Client: The target is the Magnetococcus transposase InsH N-terminal domain-containing protein, possibly just one domain of it: MLKKHDPSAGLQWNLFIPRIEEEIDPNLPLVRLADEIPWESIEKQFKHGYARRGRPGKSVRMMVGLHFLQRLFALSEERLVAQWCQEPSWQYLCGMAFFDPTPPLERSALPHWRKRFSPENLERALLRMVEVGESLGILQYHAGQLTLLEQQP

My starting design is an 88-residue minibinder: SEFEKQPAKLKEIVELHKEAKANPDNIPLIEKQIKLTQETKAKVEALVAEEPTDNRKQLLKTLMQHEFFANMRLKKAKAAKAAREAAQ

Co-folded model of the target and the binder:
């Protein structure tokens, strides 16, 4: 295959786009959480749904991260998407290198993704994230309710 | 191309971003960055509306990204200024 000669490929867009990790406070609770979660281990739990034809277009980290944020903030899918567009730390948790101000999901993407996996797979991944957050003193899980203990700016 | 008409403005916006990041309490500098970014964004929005090529869409997205972080920095700088003034 030839080296890339796409004129748009010659323009290094990454030189013009601020990186999330360079723009946000590394001590924000969701950033600290994101850095401590064993994403490779979590991703292995969903590998079977990504190794076949028809695989999801969004990464495991993205989809698990979105489900986590939905539970943490008790949001409808519509409100989750709208808020995600405004929150660089949420995007960092979801594995984004560059802030994306546009919606990350098409309608009903979360339920469609969940159909590929057992509910137990997702629950296990979310509990792992909760355990990490509790060990860091960032999260509290009590009476079926997940609470962020430090203020997000 | 329409992207070529704007490359000097994008470079200027990127340089202002770096300068504002290095001087996070300099509100006039941050406001200068925001004004240039918003003016450029409005022009690119018109180009996207005329013909939504991939390059025009990417340029608009890049300007939206710079605008977002510049506004975030302005909010932080204004809050810090208000806090200093209230402490006197």
């Amino acid at each position: 295959m030839l080296k890339k000669h796409d004129p748009s490929a010659g323009l290094q867009w990454n030189l013009f786009i601020p990186r999330i990790e360079e723009e946000i406070d590394p001590n924000l609770p969701l950033v600290r959480l994101a850095d401590e979660i064993p994403w490779e281990s979590i991703e292995k739990q969903f590998k079977h749904g990504y190794a076949r034809r028809g695989r999801p277009g969004k990464s495991v980290r993205m989809m698990v991260g979105l489900h986590f944020l939905q539970r943490l903030f008790a949001l409808s899918e519509e409100r989750l998407v709208a808020q995600w567009c405004q929150e660089p730390s949420w995007q960092y948790l979801c594995g984004m290198a560059f802030f994306d101000p546009t919606p990350p999901l098409e309608r009903s993407a979360l339920p469609h993704w969940r159909k590929r996996f057992s509910p137990e797979n997702l629950e296990r991944a979310l509990l792992r994230m909760v355990e990490v957050g509790e060990s860091l003193g960032i999260l509290q899980y009590h009476a079926g309710q997940l609470t962020l203990l430090e203020q997000q700016p | 191309s329409e992207f070529e008409k704007q490359p000097a403005k994008l470079k200027e916006i990127v340089e202002l971003h770096k300068e504002a990041k290095a001087n996070p309490d300099n509100i006039p500098l941050i406001e200068k960055q925001i004004k240039l970014t918003q003016e450029t964004k409005a022009k690119v929005e018109a180009l996207v509306a005329e013909e939504p090529t991939d390059n025009r869409k990417q340029l608009l997205k890049t300007l939206m990204q710079h605008e977002f972080f510049a506004n975030m920095r302005l909010k932080k700088a204004k809050a810090a200024k208000a806090a200093r003034e209230a402490a006197q």

Where does it sit?

Consultant: Binder helices 1 and 3 cover a hydrophobic stretch of the target, including W13, F16, I17, P18, P88 and F99, flanked by acidic E23 and D100. All structures and outcomes here are computed, not measured. Each trial is compared with the template, the best design so far.

Client: Does F3→V + K21→V + M64→D bring about stronger binding than the starting design's?

Consultant: No, predicted binding weakens. Position 3 makes no steady contact either way. V21 loses lysine's salt bridge to target E23 and hydrogen bond to the E22 backbone, while D64 gives up methionine's packing on target P101.

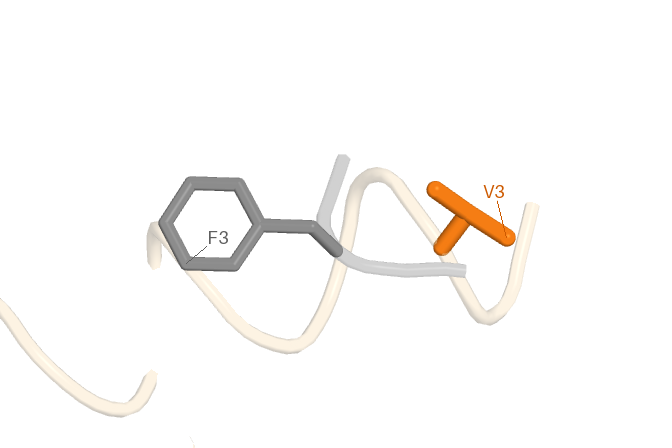
F3→V, with the old binder overlaid on the new pose, has no target residue near enough to draw; close-ups show old side chains gray, new ones orange and target residues blue. In every panel, a dashed line is a polar contact in that particular model; the text follows the consensus of the predictions, so the two can differ.

Client: If we introduced F3→M + Q65→R, should we expect improvement?

Consultant: Yes, improvement is expected, and this becomes the template. R65 keeps glutamine's hydrogen bond to the target F99 backbone, and its longer chain also packs on I17. M3 reaches target P7, so either substitution could contribute.

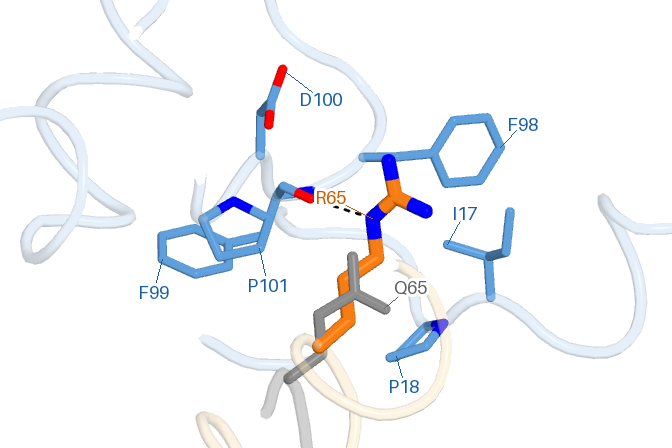
Q65→R with target I17, P18 and F99.

Client: Does the binder bind better with P7→E + L10→I + K61→V?

Consultant: No, worse in the prediction. E7 reaches target L11 and I10 still touches F16, but valine cannot replace lysine's salt bridge to target D100, a plausible cost.

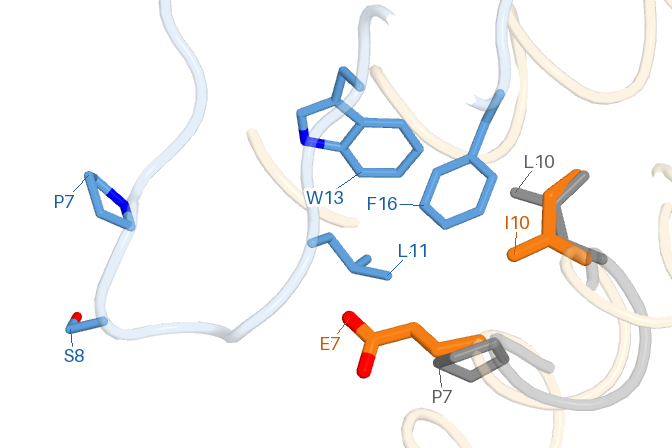
L10→I and P7→E with target L11, W13 and F16.

Client: Does M3→F + N55→D + F68→Y strengthen binding?

Consultant: No, modelled binding weakens. F3 still touches target P7, and Y68 adds a hydrogen bond to the target Q86 backbone. However, D55 replaces asparagine's hydrogen bond to target D6 with one to S8, leaving two negative charges close together, perhaps unfavorably.

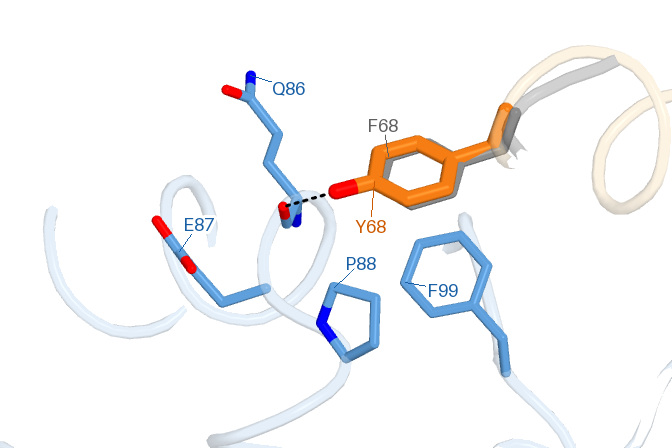
F68→Y with target Q86, P88 and F99.

Client: Should we expect improvement from E4→D + P7→F + N55→D?

Consultant: Yes, expect a gain, so all three enter the template. Unlike proline, F7 lies against target W13 and F16, a likely benefit of matching aromatic rings. D4 loses contact with target P7, which D55 now touches, without the earlier repulsion from D6.

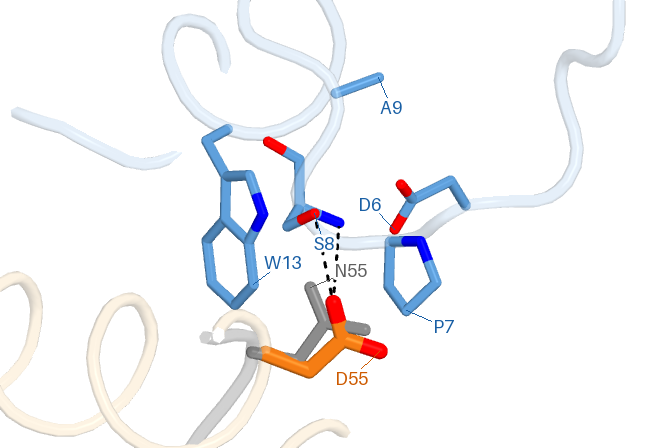
N55→D with target D6, P7 and S8.

Client: Is binding better with F7→H + K21→Q + D55→A?

Consultant: No, it is predicted to be worse. H7 keeps target W13 but loses F16. Neutral Q21 trades the salt bridge to target E23 for a hydrogen bond, and A55 leaves target P7.

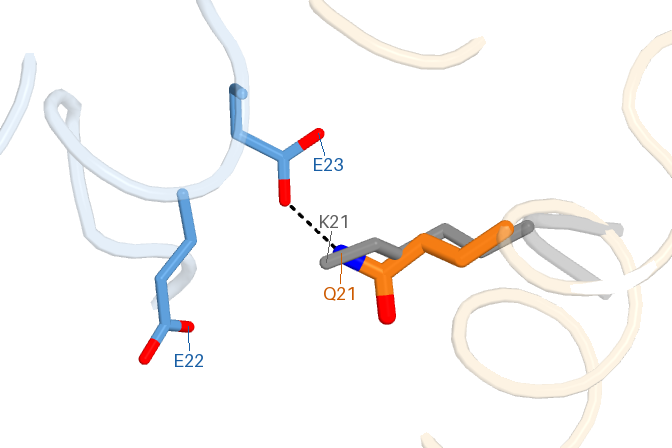
K21→Q with target E22 and E23.

Client: Does M3→F + D25→E + V44→A bring stronger binding?

Consultant: No; predicted binding roughly matches the template, which stays. Positions 25 and 44 remain off the interface. F3 gains target W13, but binder K21 loses target E22 and E23, possibly cancelling the benefit.

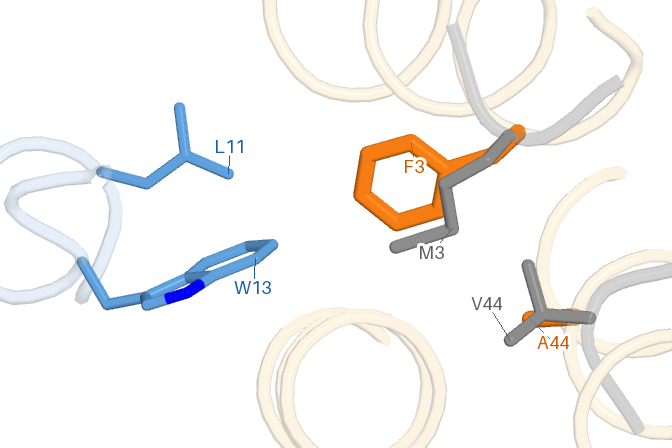
M3→F and V44→A, with target L11 and W13.

Client: Would you expect F7→Y + K61→R + T62→A to help?

Consultant: No, expect a decline. Y7 shifts off target F16 toward P7 and L11, and A62 touches only target W13. Though still positive, R61 misses lysine's salt bridge to target D100, so charge alone seems insufficient.

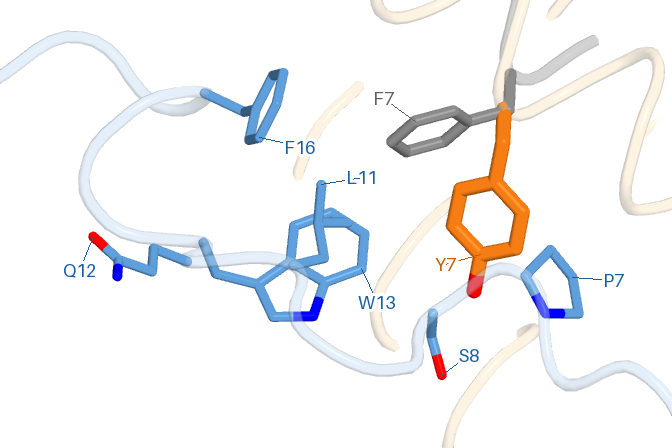
F7→Y with target L11, W13 and F16.

Client: Does it bind better with L10→F + K21→Y?

Consultant: No, the prediction is worse. Bulkier F10 only grazes target F16, which binder F7 and K11 also lose. Y21 keeps the hydrogen bond to the target E22 backbone but has no charge to pair with E23.

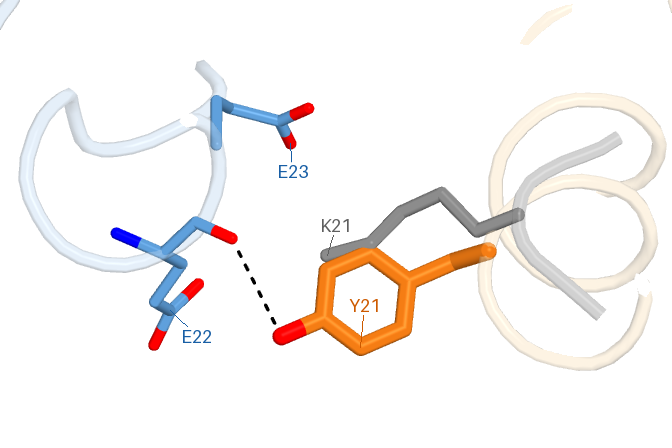
K21→Y with target E22 and E23.

Client: Does D54→L + L59→Y + M64→T make binding stronger?

Consultant: No, computed binding weakens. Y59 still meets target W13, T64 still meets P101, and position 54 stays out of contact. The contacts don't explain this decline.

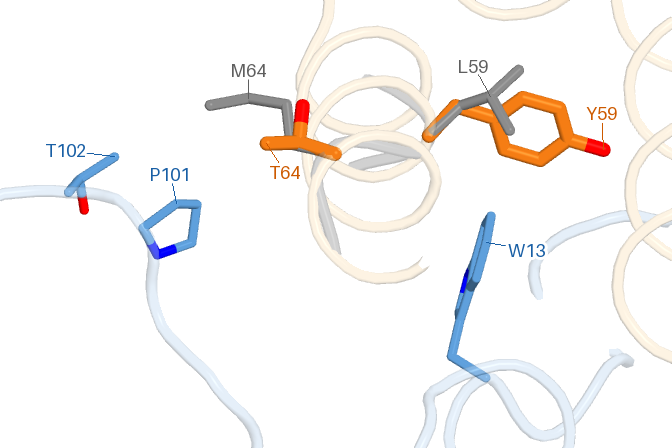
M64→T and L59→Y with target W13 and P101.

Client: If we introduced M3→F + D4→T + R56→N, should the binder improve?

Consultant: Yes, improvement is expected, and the template takes all three. F3 packs against target W13, where methionine had no steady contact, and binder R65 gains target P18. Positions 4 and 56 touch nothing steadily, but M3→F appeared before without a gain, so they may matter indirectly.

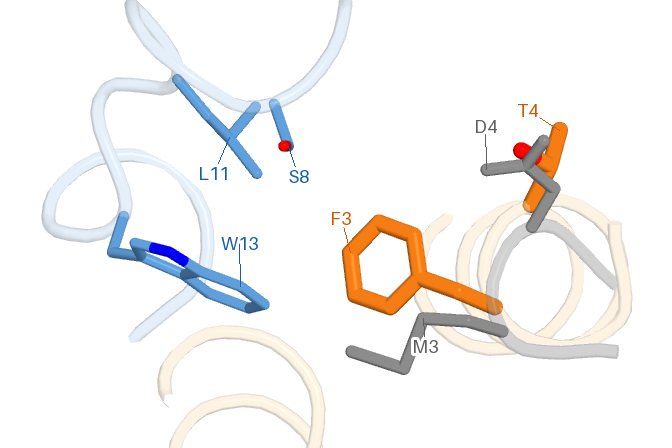
M3→F and D4→T with target S8, L11 and W13.

Client: Is the target bound better with R65→E + F68→Y + F69→L?

Consultant: No, far worse in the model. E65 loses target I17, P18 and the backbone hydrogen bond to F99. Smaller L69 no longer reaches target P88 or F99. Y68's added hydrogen bond to Q86 apparently cannot compensate.

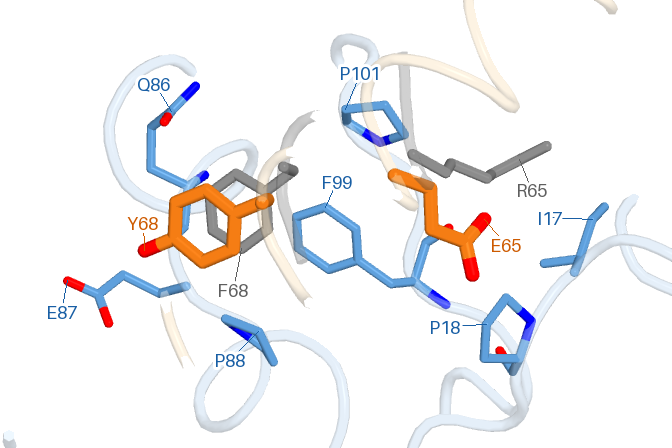
F68→Y and R65→E with target I17, Q86, P88 and F99.

Client: Does D55→N + L59→F + R65→H yield stronger binding?

Consultant: No, predicted binding weakens sharply. N55 gains hydrogen bonds to target S8 and W13, and F59 stays on W13. But shorter H65 misses the target F99 backbone, while binder H66 and F69 lose P18, suggesting a disturbed central patch.

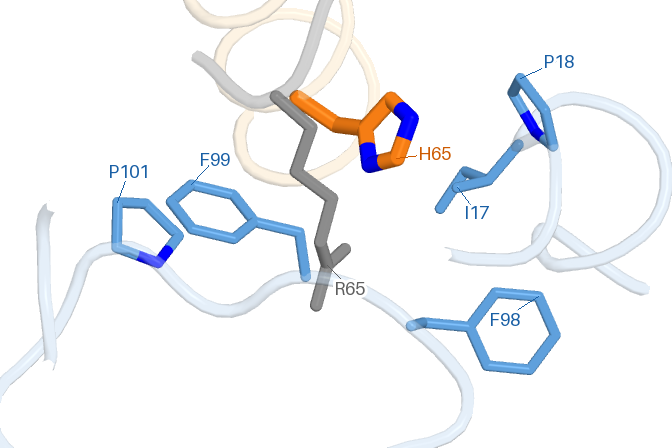
R65→H with target I17, P18 and F99.

Client: Should we expect a gain from T62→S + R65→Y + F68→I?

Consultant: No, expect a steep decline. S62 and I68 keep their predecessors' partners. Y65 hydrogen-bonds to the target backbone at P18 instead of F99, and binder F69 loses both residues, perhaps displaced by the new ring.

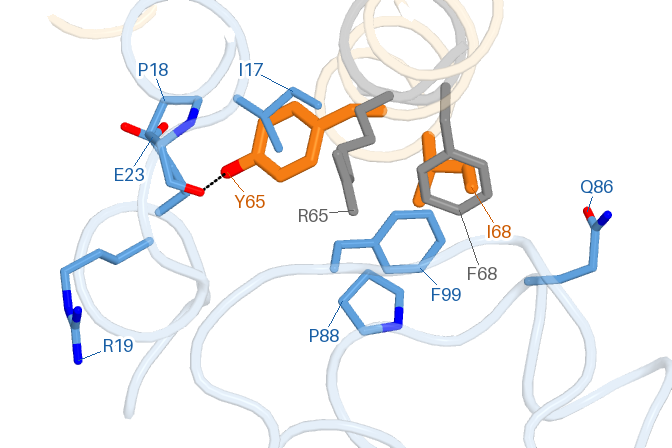
R65→Y and F68→I with target P18, P88 and F99.

Client: Does the binder do better with F7→Y + R65→K + F69→N?

Consultant: No, it is predicted to do far worse. No reliable bound arrangement emerges, so new contacts can't be read. Replacing F69's ring with small, polar asparagine plausibly undermines the hydrophobic center, but the other substitutions may share responsibility.

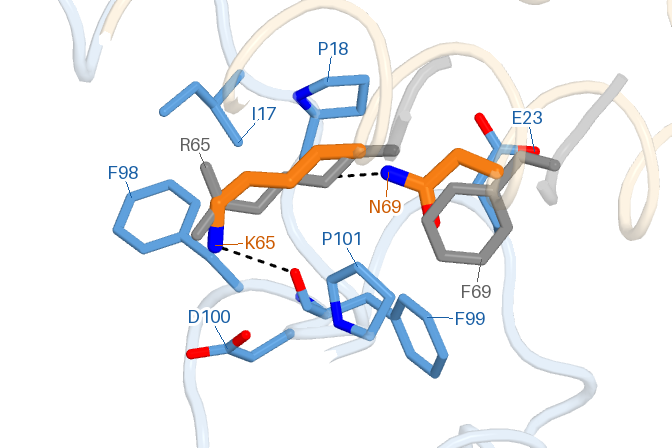
R65→K and F69→N with target P18, E23 and F99.

Client: Does K11→M + L59→Y + F69→L tighten binding?

Consultant: No, modelled binding weakens greatly. M11 sits more fully on target F16 than lysine, and Y59 keeps W13. L69 again loses target P88 and F99, this time with binder R65 retained, which suggests the ring's reach matters.

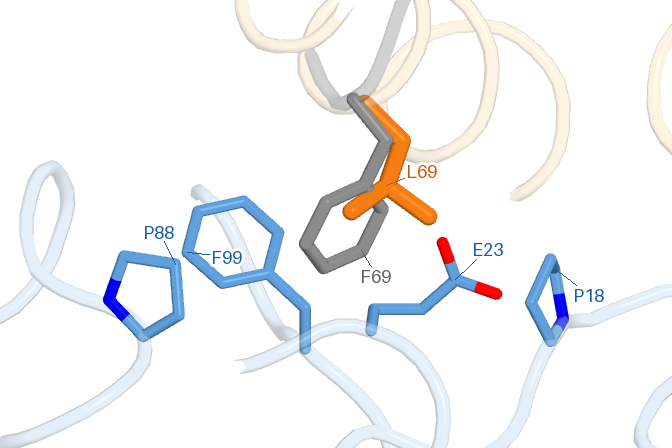
F69→L with target P18, E23, P88 and F99.

Client: With F7→Y + F68→L, should we expect improvement?

Consultant: No, a decline is expected. Y7 keeps target L11, W13 and F16, while L68 holds P88 and F99 but loses Q86. Reduced coverage may contribute, as may tyrosine's added polarity.

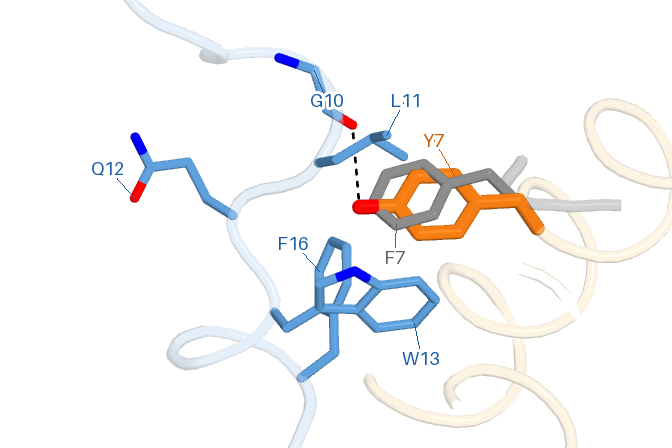
F7→Y with target L11, W13 and F16.

Client: Is binding better with K61→H + M64→L + R65→W?

Consultant: No, the prediction is far worse. H61 reduces the salt bridge with target D100 to a hydrogen bond, and L64 only brushes P101. W65 packs broadly but forfeits the hydrogen bond to the target F99 backbone, and binder H66 and F69 lose P18.

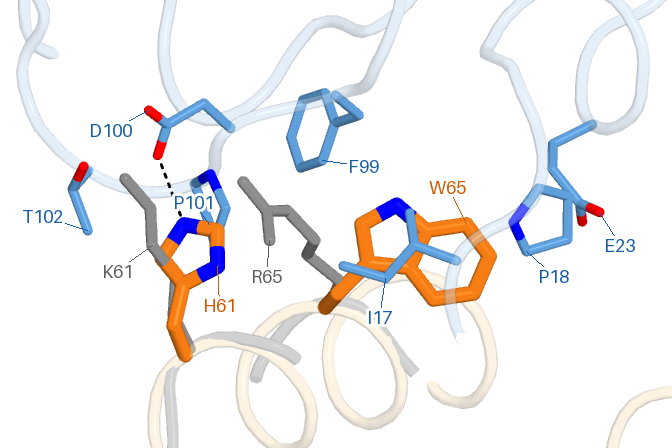
R65→W and K61→H with target P18, F99 and D100.

Client: Which design comes out best?

Consultant: The template carrying E4→T + P7→F + N55→D + R56→N + Q65→R relative to the start, with F3 restored. It has a confidently modelled interface and is predicted to bind far better than the starting design: SEFTKQFAKLKEIVELHKEAKANPDNIPLIEKQIKLTQETKAKVEALVAEEPTDDNKQLLKTLMRHEFFANMRLKKAKAAKAAREAAQ

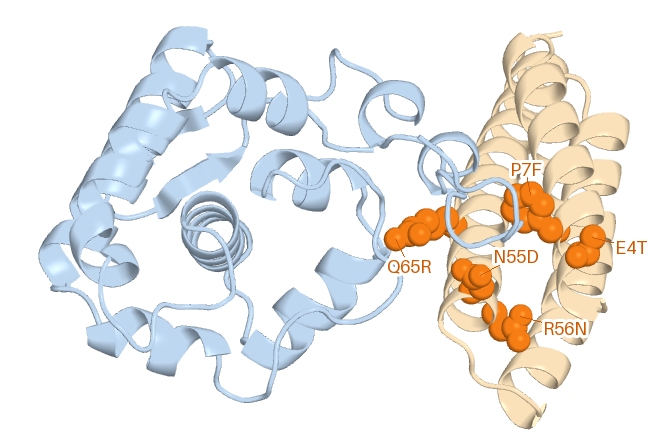
The final complex, with the target pale blue, the binder pale orange and side chains that differ from the start as orange spheres.

Client: What does this target want from a binder?

Consultant: Substitutions came in groups, so individual roles are inferences. On binder helix 3, the predictions favor phenylalanines at 68 and 69 over target P88 and F99, and arginine at 65, long enough to cover I17 and P18 while hydrogen-bonding to the F99 backbone. On helix 1, they favor phenylalanines at 3 and 7 against target W13, with binder F7, L10 and V14 covering target F16. At the edges, they favor lysines at 21 and 61 for target E23 and D100, with binder H17 and R73 also engaging E23.

They argue against losing those salt bridges, putting more polar rings at 7 or shrinking 68. Above all, they disfavor replacing R65 or F69: every such trial brings a large predicted decline, even when new contacts form elsewhere.